User: My starting design is an 80-residue minibinder: MEELEEKLKKMNKKELGLFLWETLAGEAGVYNDEVLEIIISLASGRAKDEEEAFEKLEKVAKKTPMAKELLAIINAMRER
Its target is an MmcQ/YjbR family DNA-binding protein from Bacillota: MTLEELTEYCLSYPSSYEDHPFGEGWTAIRHQGNQKLFALILHNYNGHVSVNLKCEPERSDFLRNAFSEVIPGYHMNKEHWNTVNVEGNLPVEDVQGMIKHSYELTRPKRVKKKSEA

A model of the two together, with the target as the first chain:
Amino acid sequence: MTLEELTEYCLSYPSSYEDHPFGEGWTAIRHQGNQKLFALILHNYNGHVSVNLKCEPERSDFLRNAFSEVIPGYHMNKEHWNTVNVEGNLPVEDVQGMIKHSYELTRPKRVKKKSEA
Amino acid sequence: MEELEEKLKKMNKKELGLFLWETLAGEAGVYNDEVLEIIISLASGRAKDEEEAFEKLEKVAKKTPMAKELLAIINAMRER
Repeated sequence: MTLEELTEYCLSYPSSYEDHPFGEGWTAIRHQGNQKLFALILHNYNGHVSVNLKCEPERSDFLRNAFSEVIPGYHMNKEHWNTVNVEGNLPVEDVQGMIKHSYELTRPKRVKKKSEA
Repeated sequence: MEELEEKLKKMNKKELGLFLWETLAGEAGVYNDEVLEIIISLASGRAKDEEEAFEKLEKVAKKTPMAKELLAIINAMRER
């Protein structure tokens, strides 16, 4: 995925918006409802476009062991965030699935009950 | 400290916010989403109460072995 493709995909999510907290080189994608970050796009991390994504700890461990493109979150909580190289050999669908997972983990919780549908 | 202060003088508020986060996470080992969001709110000029935000960052910095360096970065941000 290119930087433009990654950014457009993240912004395709409902009530998402783009922010530039550190100026050039970083794009934050947030929920309008709670302003929480679900994707932090690194325009150039070691020569590649990458993205920090939130992830459940057990799933993070699995992904890091399964894919060299998935590493502990750069300067983020290492238990809950991954850095994903989107210019590597990961299928786009897998990257998109990781973005969706982060989006769902961070979205506003209307009732915060597991029984809500 | 003199080299640190020269480096800080070259940075705008957003660059100082990024440097603070990199120092907290990369050197002091503070990996906390709430701390990151406080830094972002200050760097972006969107903090509702900047003094409260700086005070929270100062409390975090004082608990680390890098307190002197972190407080210098925080104070530089405050001056911007």
How does the design sit on it?

Expert: Every structure and binding verdict here comes from computation, not experiment. The binder docks mainly through helices 2 and 3.

On helix 2, Trp21 nestles among the target's Phe22, Trp26, Leu40, His75 and Met76 and hydrogen-bonds to the His75 backbone. Binder Lys14 and Leu18 also touch target Phe22, while binder Glu22, Ala25 and the loop residue Tyr31 gather around target His75.

On helix 3, Leu36 meets target Met76, and Ile40 and Ala43 lie against target Phe22. Binder Asp33 hydrogen-bonds to target Trp81, and binder Glu37 and Arg46 form salt bridges with target Arg30 and Asp19, respectively.

User: Does binding get worse or better with p.Ile39Phe?

Expert: Much worse, the prediction says. Ile39, on binder helix 3, only grazes target Phe22, and with phenylalanine there the candidate has no reliable placement. The larger ring may crowd the interface or disturb the binder's own packing.

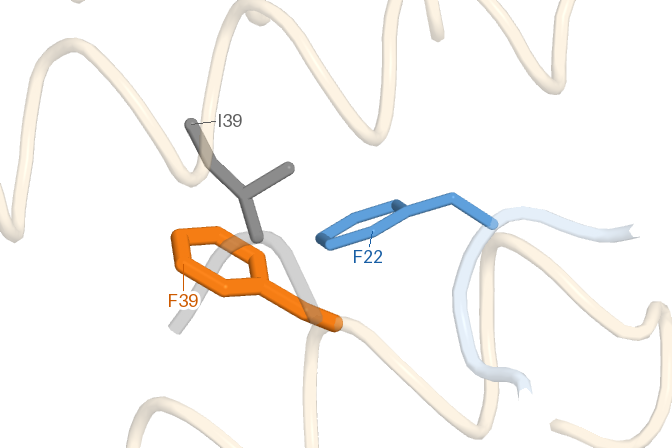
The p.Ile39Phe change beside target Phe22, with the old side chain gray, the new one orange and the target blue. Only one of the repeated predictions is pictured each time, with dashes for its possible hydrogen bonds; the description keeps to bonds found in a majority of the models.

User: Would p.Leu36His + p.Glu37His count as affinity-maturing?

Expert: No, it sharply erodes predicted affinity. These helix 3 positions supply a nonpolar contact with target Met76 and the salt bridge to target Arg30. Histidine is more polar than leucine and lacks glutamate's negative charge, so either change could explain why no convincing complex emerges.

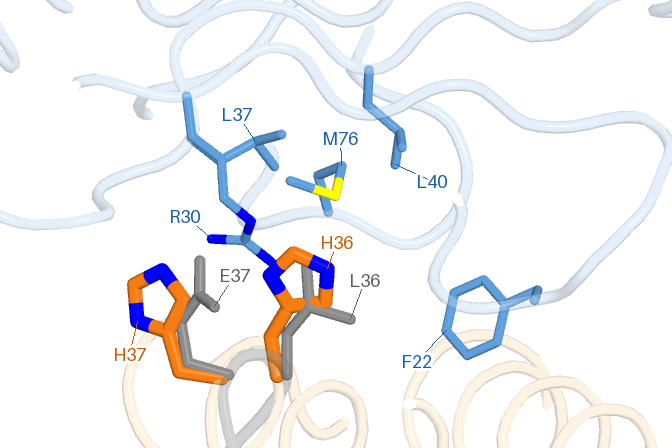
The p.Leu36His + p.Glu37His candidate overlaid on the earlier pose, near target Arg30 and Met76.

User: Is p.Leu18Trp + p.Glu37Gln better, worse or the same as the best design so far?

Expert: Worse, as modelled. Binder Leu18 fits against target Phe22 and Trp26, where tryptophan may be too bulky, and glutamine removes the charge facing target Arg30. The candidate's position is uncertain, and the two effects cannot be separated.

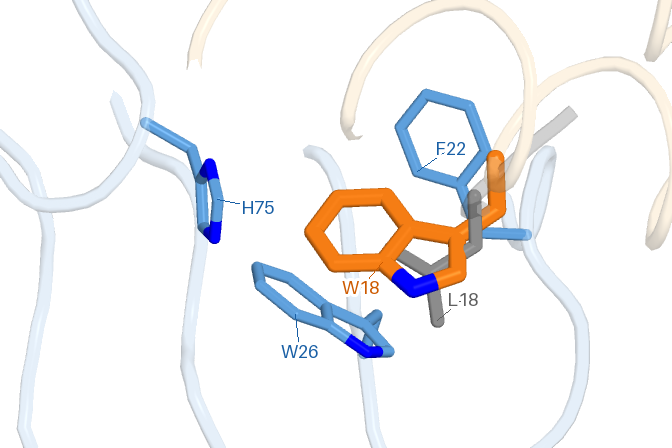
The p.Leu18Trp change with target Phe22, Trp26 and His75.

User: Which way does binding go with p.Leu18Lys + p.Ala43Leu?

Expert: It is expected to weaken. Lysine brings a charge to the aromatic patch that binder Leu18 covers, and leucine adds bulk where binder Ala43 meets target Phe22. Either might hurt, but there is no dependable pose to check.

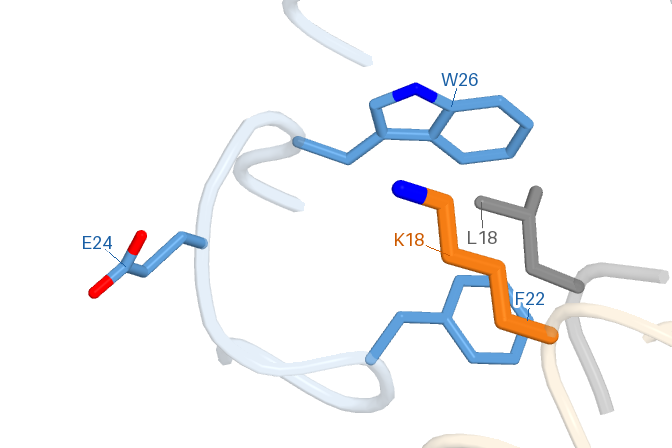
The p.Leu18Lys change with target Phe22, Glu24 and Trp26.

User: Would p.Trp21Leu + p.Ala43Tyr mature affinity?

Expert: No, computed affinity falls steeply, and the docking is unresolved. Leucine probably cannot fill the pocket that binder Trp21 occupies, and its side chain cannot hydrogen-bond to the backbone of target His75. Tyrosine in place of the binder's small Ala43 may add crowding of its own.

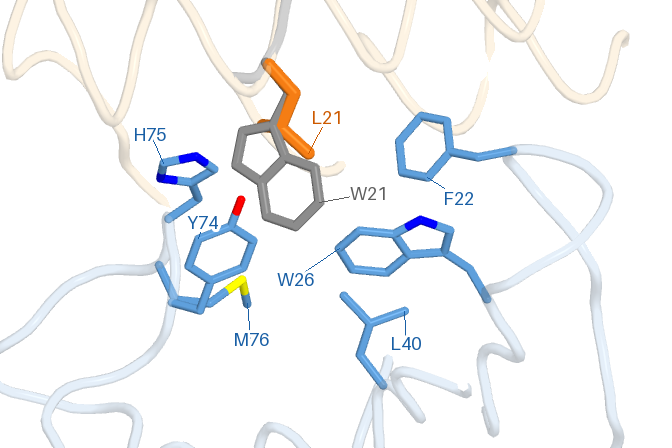
The p.Trp21Leu change overlaid on the earlier pose, among target Phe22, Trp26, His75 and Met76.

User: How does p.Glu37Lys compare with the best design so far?

Expert: Its predicted binding is far worse. Binder Glu37 pairs with target Arg30, and the change puts a positive charge beside that arginine. Repulsion is a reasonable inference, though the candidate has no trustworthy structure to show it. The starting design remains the best so far.

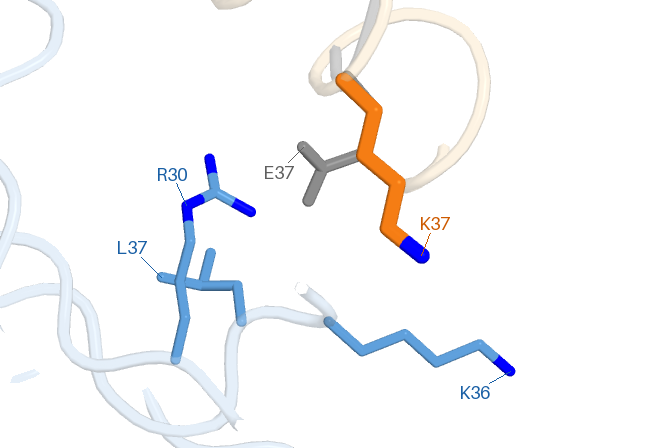
The p.Glu37Lys change overlaid on the earlier pose, near target Arg30, Lys36 and Leu37.

User: Does binding get worse or better with p.Ile40Leu + p.Glu79Arg?

Expert: Much better, by prediction, and both changes carry forward. On helix 3, binder Leu40 keeps isoleucine's contacts with target Pro21 and Phe22 and also reaches target Leu37. Its neighbours gain too: binder Glu37 hydrogen-bonds to the backbone of target Leu37, binder Ser41 hydrogen-bonds to target Arg30, and binder Ala43 touches target Pro21.

Position 79, on helix 5, has no lasting target contact before or after. That suggests leucine, which branches farther from the backbone, seats helix 3 better, but neither change is tested alone.

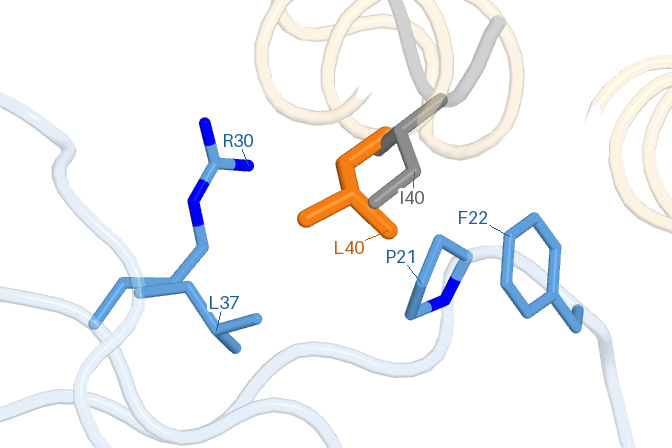
The p.Ile40Leu change with target Pro21, Phe22, Arg30 and Leu37.

User: Is p.Leu18Ile + p.Leu36Arg affinity-maturing?

Expert: No, modelled affinity drops heavily, with no clear binding mode. Arginine puts a long, charged side chain where binder Leu36 rests on target Met76, plausibly a poor match. Isoleucine at binder position 18 stays nonpolar, but its shape may fit target Phe22 and Trp26 less well.

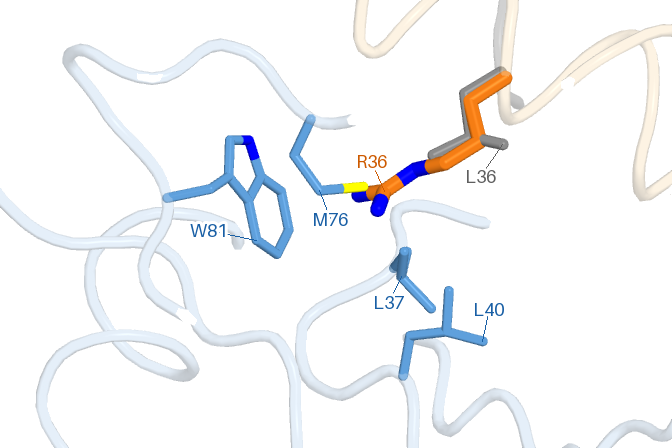
The p.Leu36Arg change overlaid on the earlier pose, near target Leu37, Leu40, Met76 and Trp81.

User: Is p.Ala43Leu alone better, worse or the same as the best design so far?

Expert: Far worse, as computed. Leucine still touches target Pro21 and Phe22, but contacts disappear elsewhere: binder Tyr31 with target His75, binder Ile39 with target Phe22, and binder Leu40 with target Leu37. The larger side chain seems to act as a wedge where alanine allows a close approach.

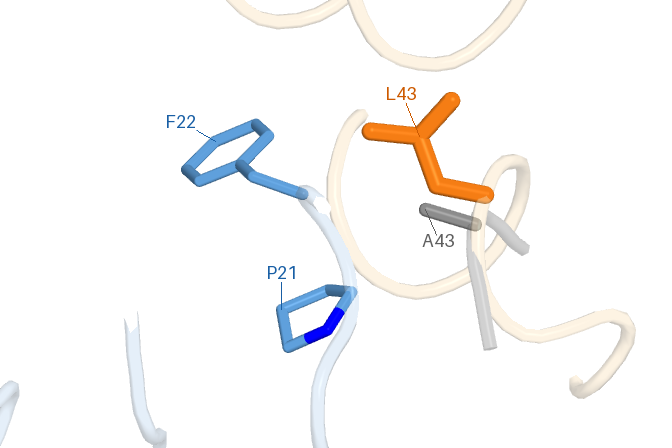
The p.Ala43Leu change with target Pro21 and Phe22.

User: Does p.Glu22Phe weaken or strengthen binding?

Expert: It strengthens predicted binding and joins the best design so far. The glutamate on binder helix 2 leans only on target His75, whereas phenylalanine also reaches target Trp26 and Tyr74. A ring probably suits this aromatic cluster better than a carboxylate does. The gain comes despite the loss of the salt bridge from binder Glu37 to target Arg30, so that pairing appears dispensable here.

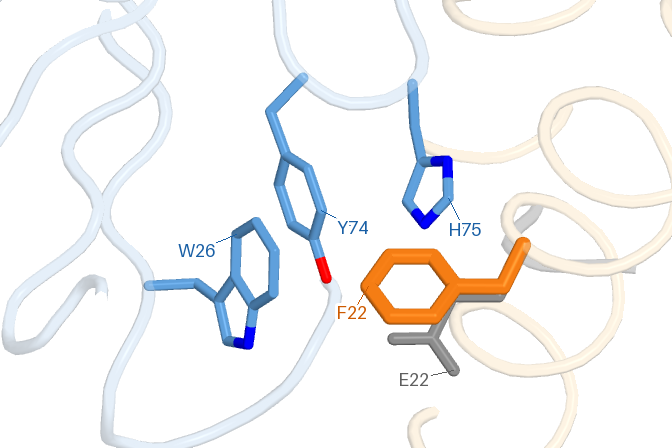
The p.Glu22Phe change with target Trp26, Tyr74 and His75.

User: Would p.Ala25Ser be considered affinity-maturing?

Expert: Yes, it raises predicted affinity, and it is kept. Serine preserves this helix 2 position's contact with target His75 and adds a hydrogen bond to it. The hydroxyl likely helps by giving the histidine a polar partner with little extra bulk.

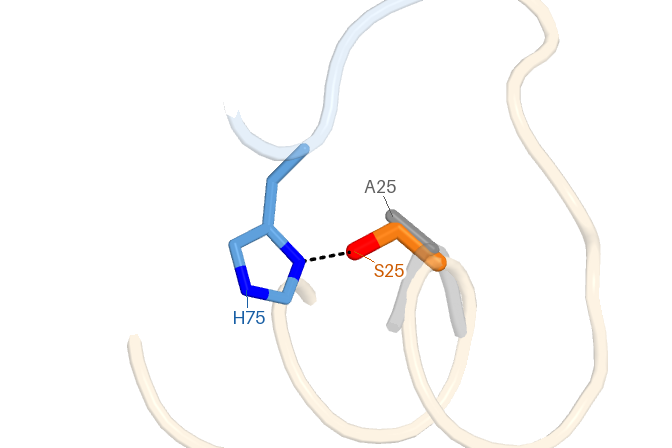
The p.Ala25Ser change with target His75.

User: Where does p.Asp33Ile + p.Ile39Val stand against the best design so far?

Expert: It is expected to bind far worse. In the best design so far, binder Asp33 hydrogen-bonds to target Trp81 and also forms a salt bridge with target Lys54, and isoleucine's side chain can do neither. Valine shortens binder Ile39, which now rests on target Phe22. Both could matter, and the candidate finds no settled arrangement on the target.

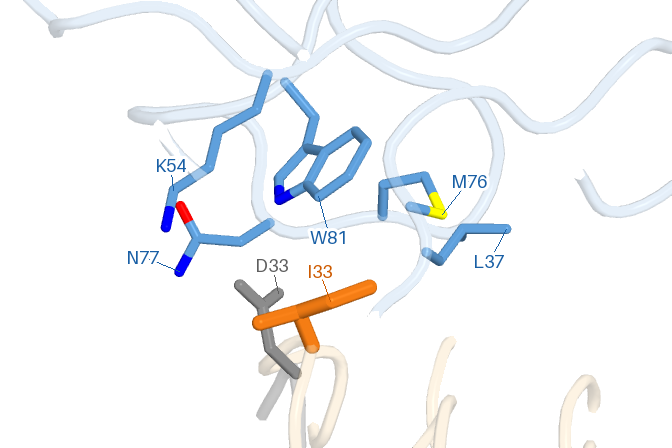
The p.Asp33Ile change with target Lys54, Met76, Asn77 and Trp81.

User: Does binding get worse or better with p.Ser41Trp?

Expert: Worse, according to the prediction. This helix 3 position trades its hydrogen bond to target Arg30 for contact with target Gln35, and binder Leu40 loses touch with that arginine too. A new backbone hydrogen bond between binder Tyr31 and target Asn77 apparently does not compensate.

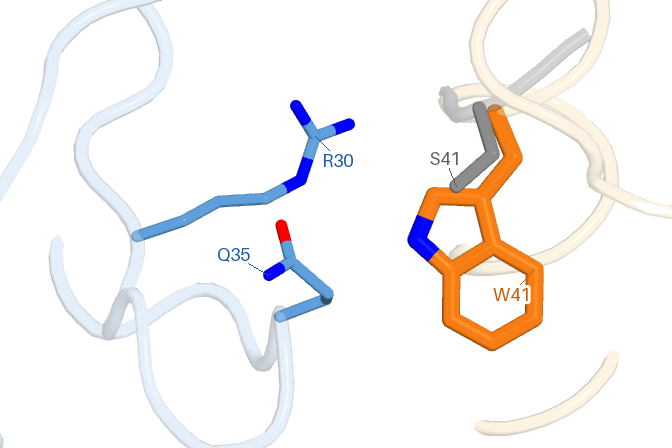
The p.Ser41Trp change with target Arg30 and Gln35.

User: Would p.Arg46Thr mature affinity?

Expert: No, it lowers computed affinity. Arg46, in a binder loop, lies against target Tyr17 at this stage. Threonine only brushes target Asp19 and Arg30, and binder Leu40 again parts from target Arg30. The shorter side chain probably lacks the necessary reach.

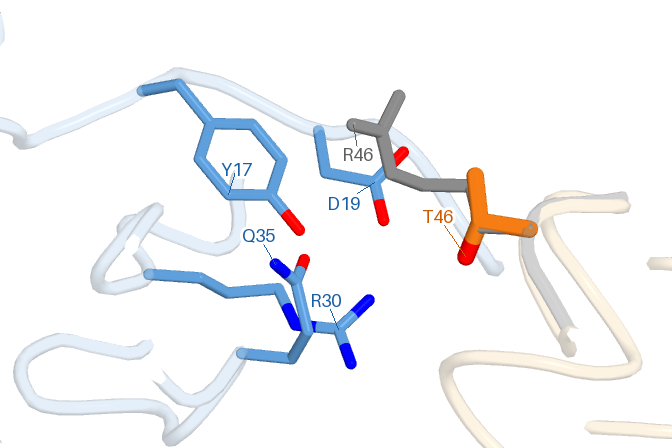
The p.Arg46Thr change with target Tyr17, Asp19 and Arg30.

User: Is p.Trp21Asp + p.Asp33Tyr better, worse or the same as the best design so far?

Expert: Far worse in the modelling, which yields no credible complex. Aspartate puts a small, charged group into the largely nonpolar pocket of binder Trp21, while tyrosine removes the carboxylate serving target Lys54 and Trp81. Each looks costly, but their shares are unknown.

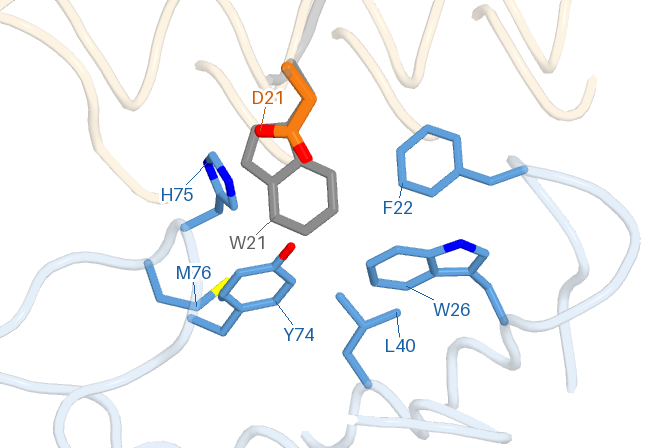
The p.Trp21Asp change overlaid on the earlier pose, among target Phe22, Trp26, His75 and Met76.

User: Which way does binding go with p.Trp21Tyr + p.Ser41Tyr?

Expert: It is predicted to get much worse, and the docking is uncertain. Tyrosine keeps binder position 21 aromatic, but may not reproduce tryptophan's broad surface or its hydrogen bond to the backbone of target His75. Replacing binder Ser41 may also hurt, as the earlier bulky residue beside target Arg30 suggests.

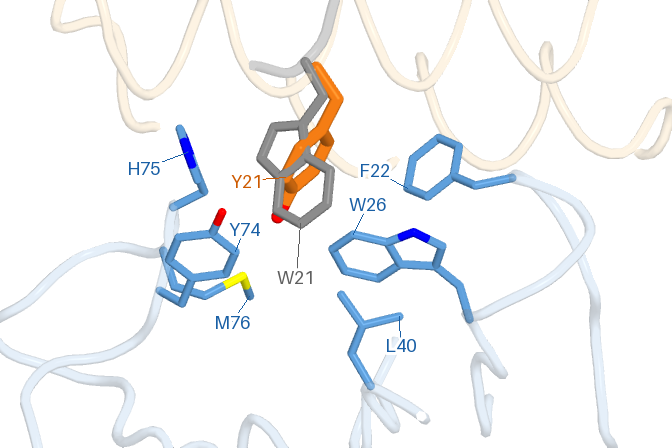
The p.Trp21Tyr change overlaid on the earlier pose, among target Phe22, Trp26, His75 and Met76.

User: Which design is best overall?

Expert: The one carrying p.Glu22Phe + p.Ala25Ser + p.Ile40Leu + p.Glu79Arg. It is predicted to bind far better than the start, with a confidently modelled interface. Its sequence is: MEELEEKLKKMNKKELGLFLWFTLSGEAGVYNDEVLEIILSLASGRAKDEEEAFEKLEKVAKKTPMAKELLAIINAMRRR

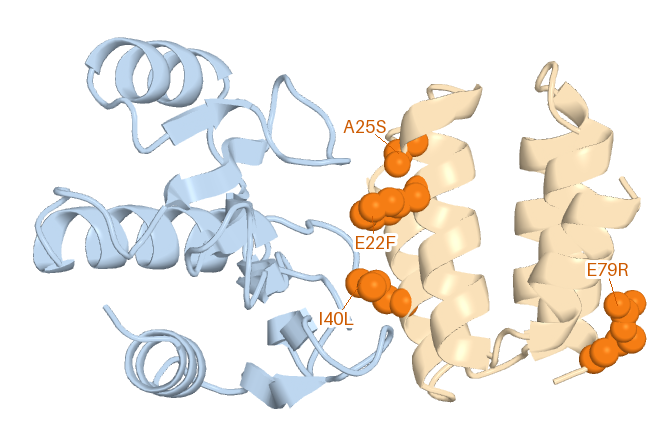
The whole final complex, with the target pale blue, the binder pale orange and the side chains that differ from the start as orange spheres.

User: What does this target want from a binder?

Expert: The predictions favor a closely fitted nonpolar core over target Pro21, Phe22, Trp26 and Met76. The binder supplies it with Leu18 and Trp21 on helix 2 and Leu36, Ile39 and Leu40 on helix 3, though most of that evidence comes from paired changes. Single changes support an aromatic ring at binder position 22, a small hydroxyl at 25 and 41, a small residue at 43 and a long arginine at 46. Binder Asp33 appears well matched to target Lys54 and Trp81, while binder Lys14 and Tyr31 make contacts but are untested.

They disfavor extra bulk at binder positions 39, 41 and 43, and a positive charge at 37, near target Arg30. With less certainty, they also argue against replacing binder Trp21 or Asp33, and against polar or charged side chains at binder positions 18 and 36.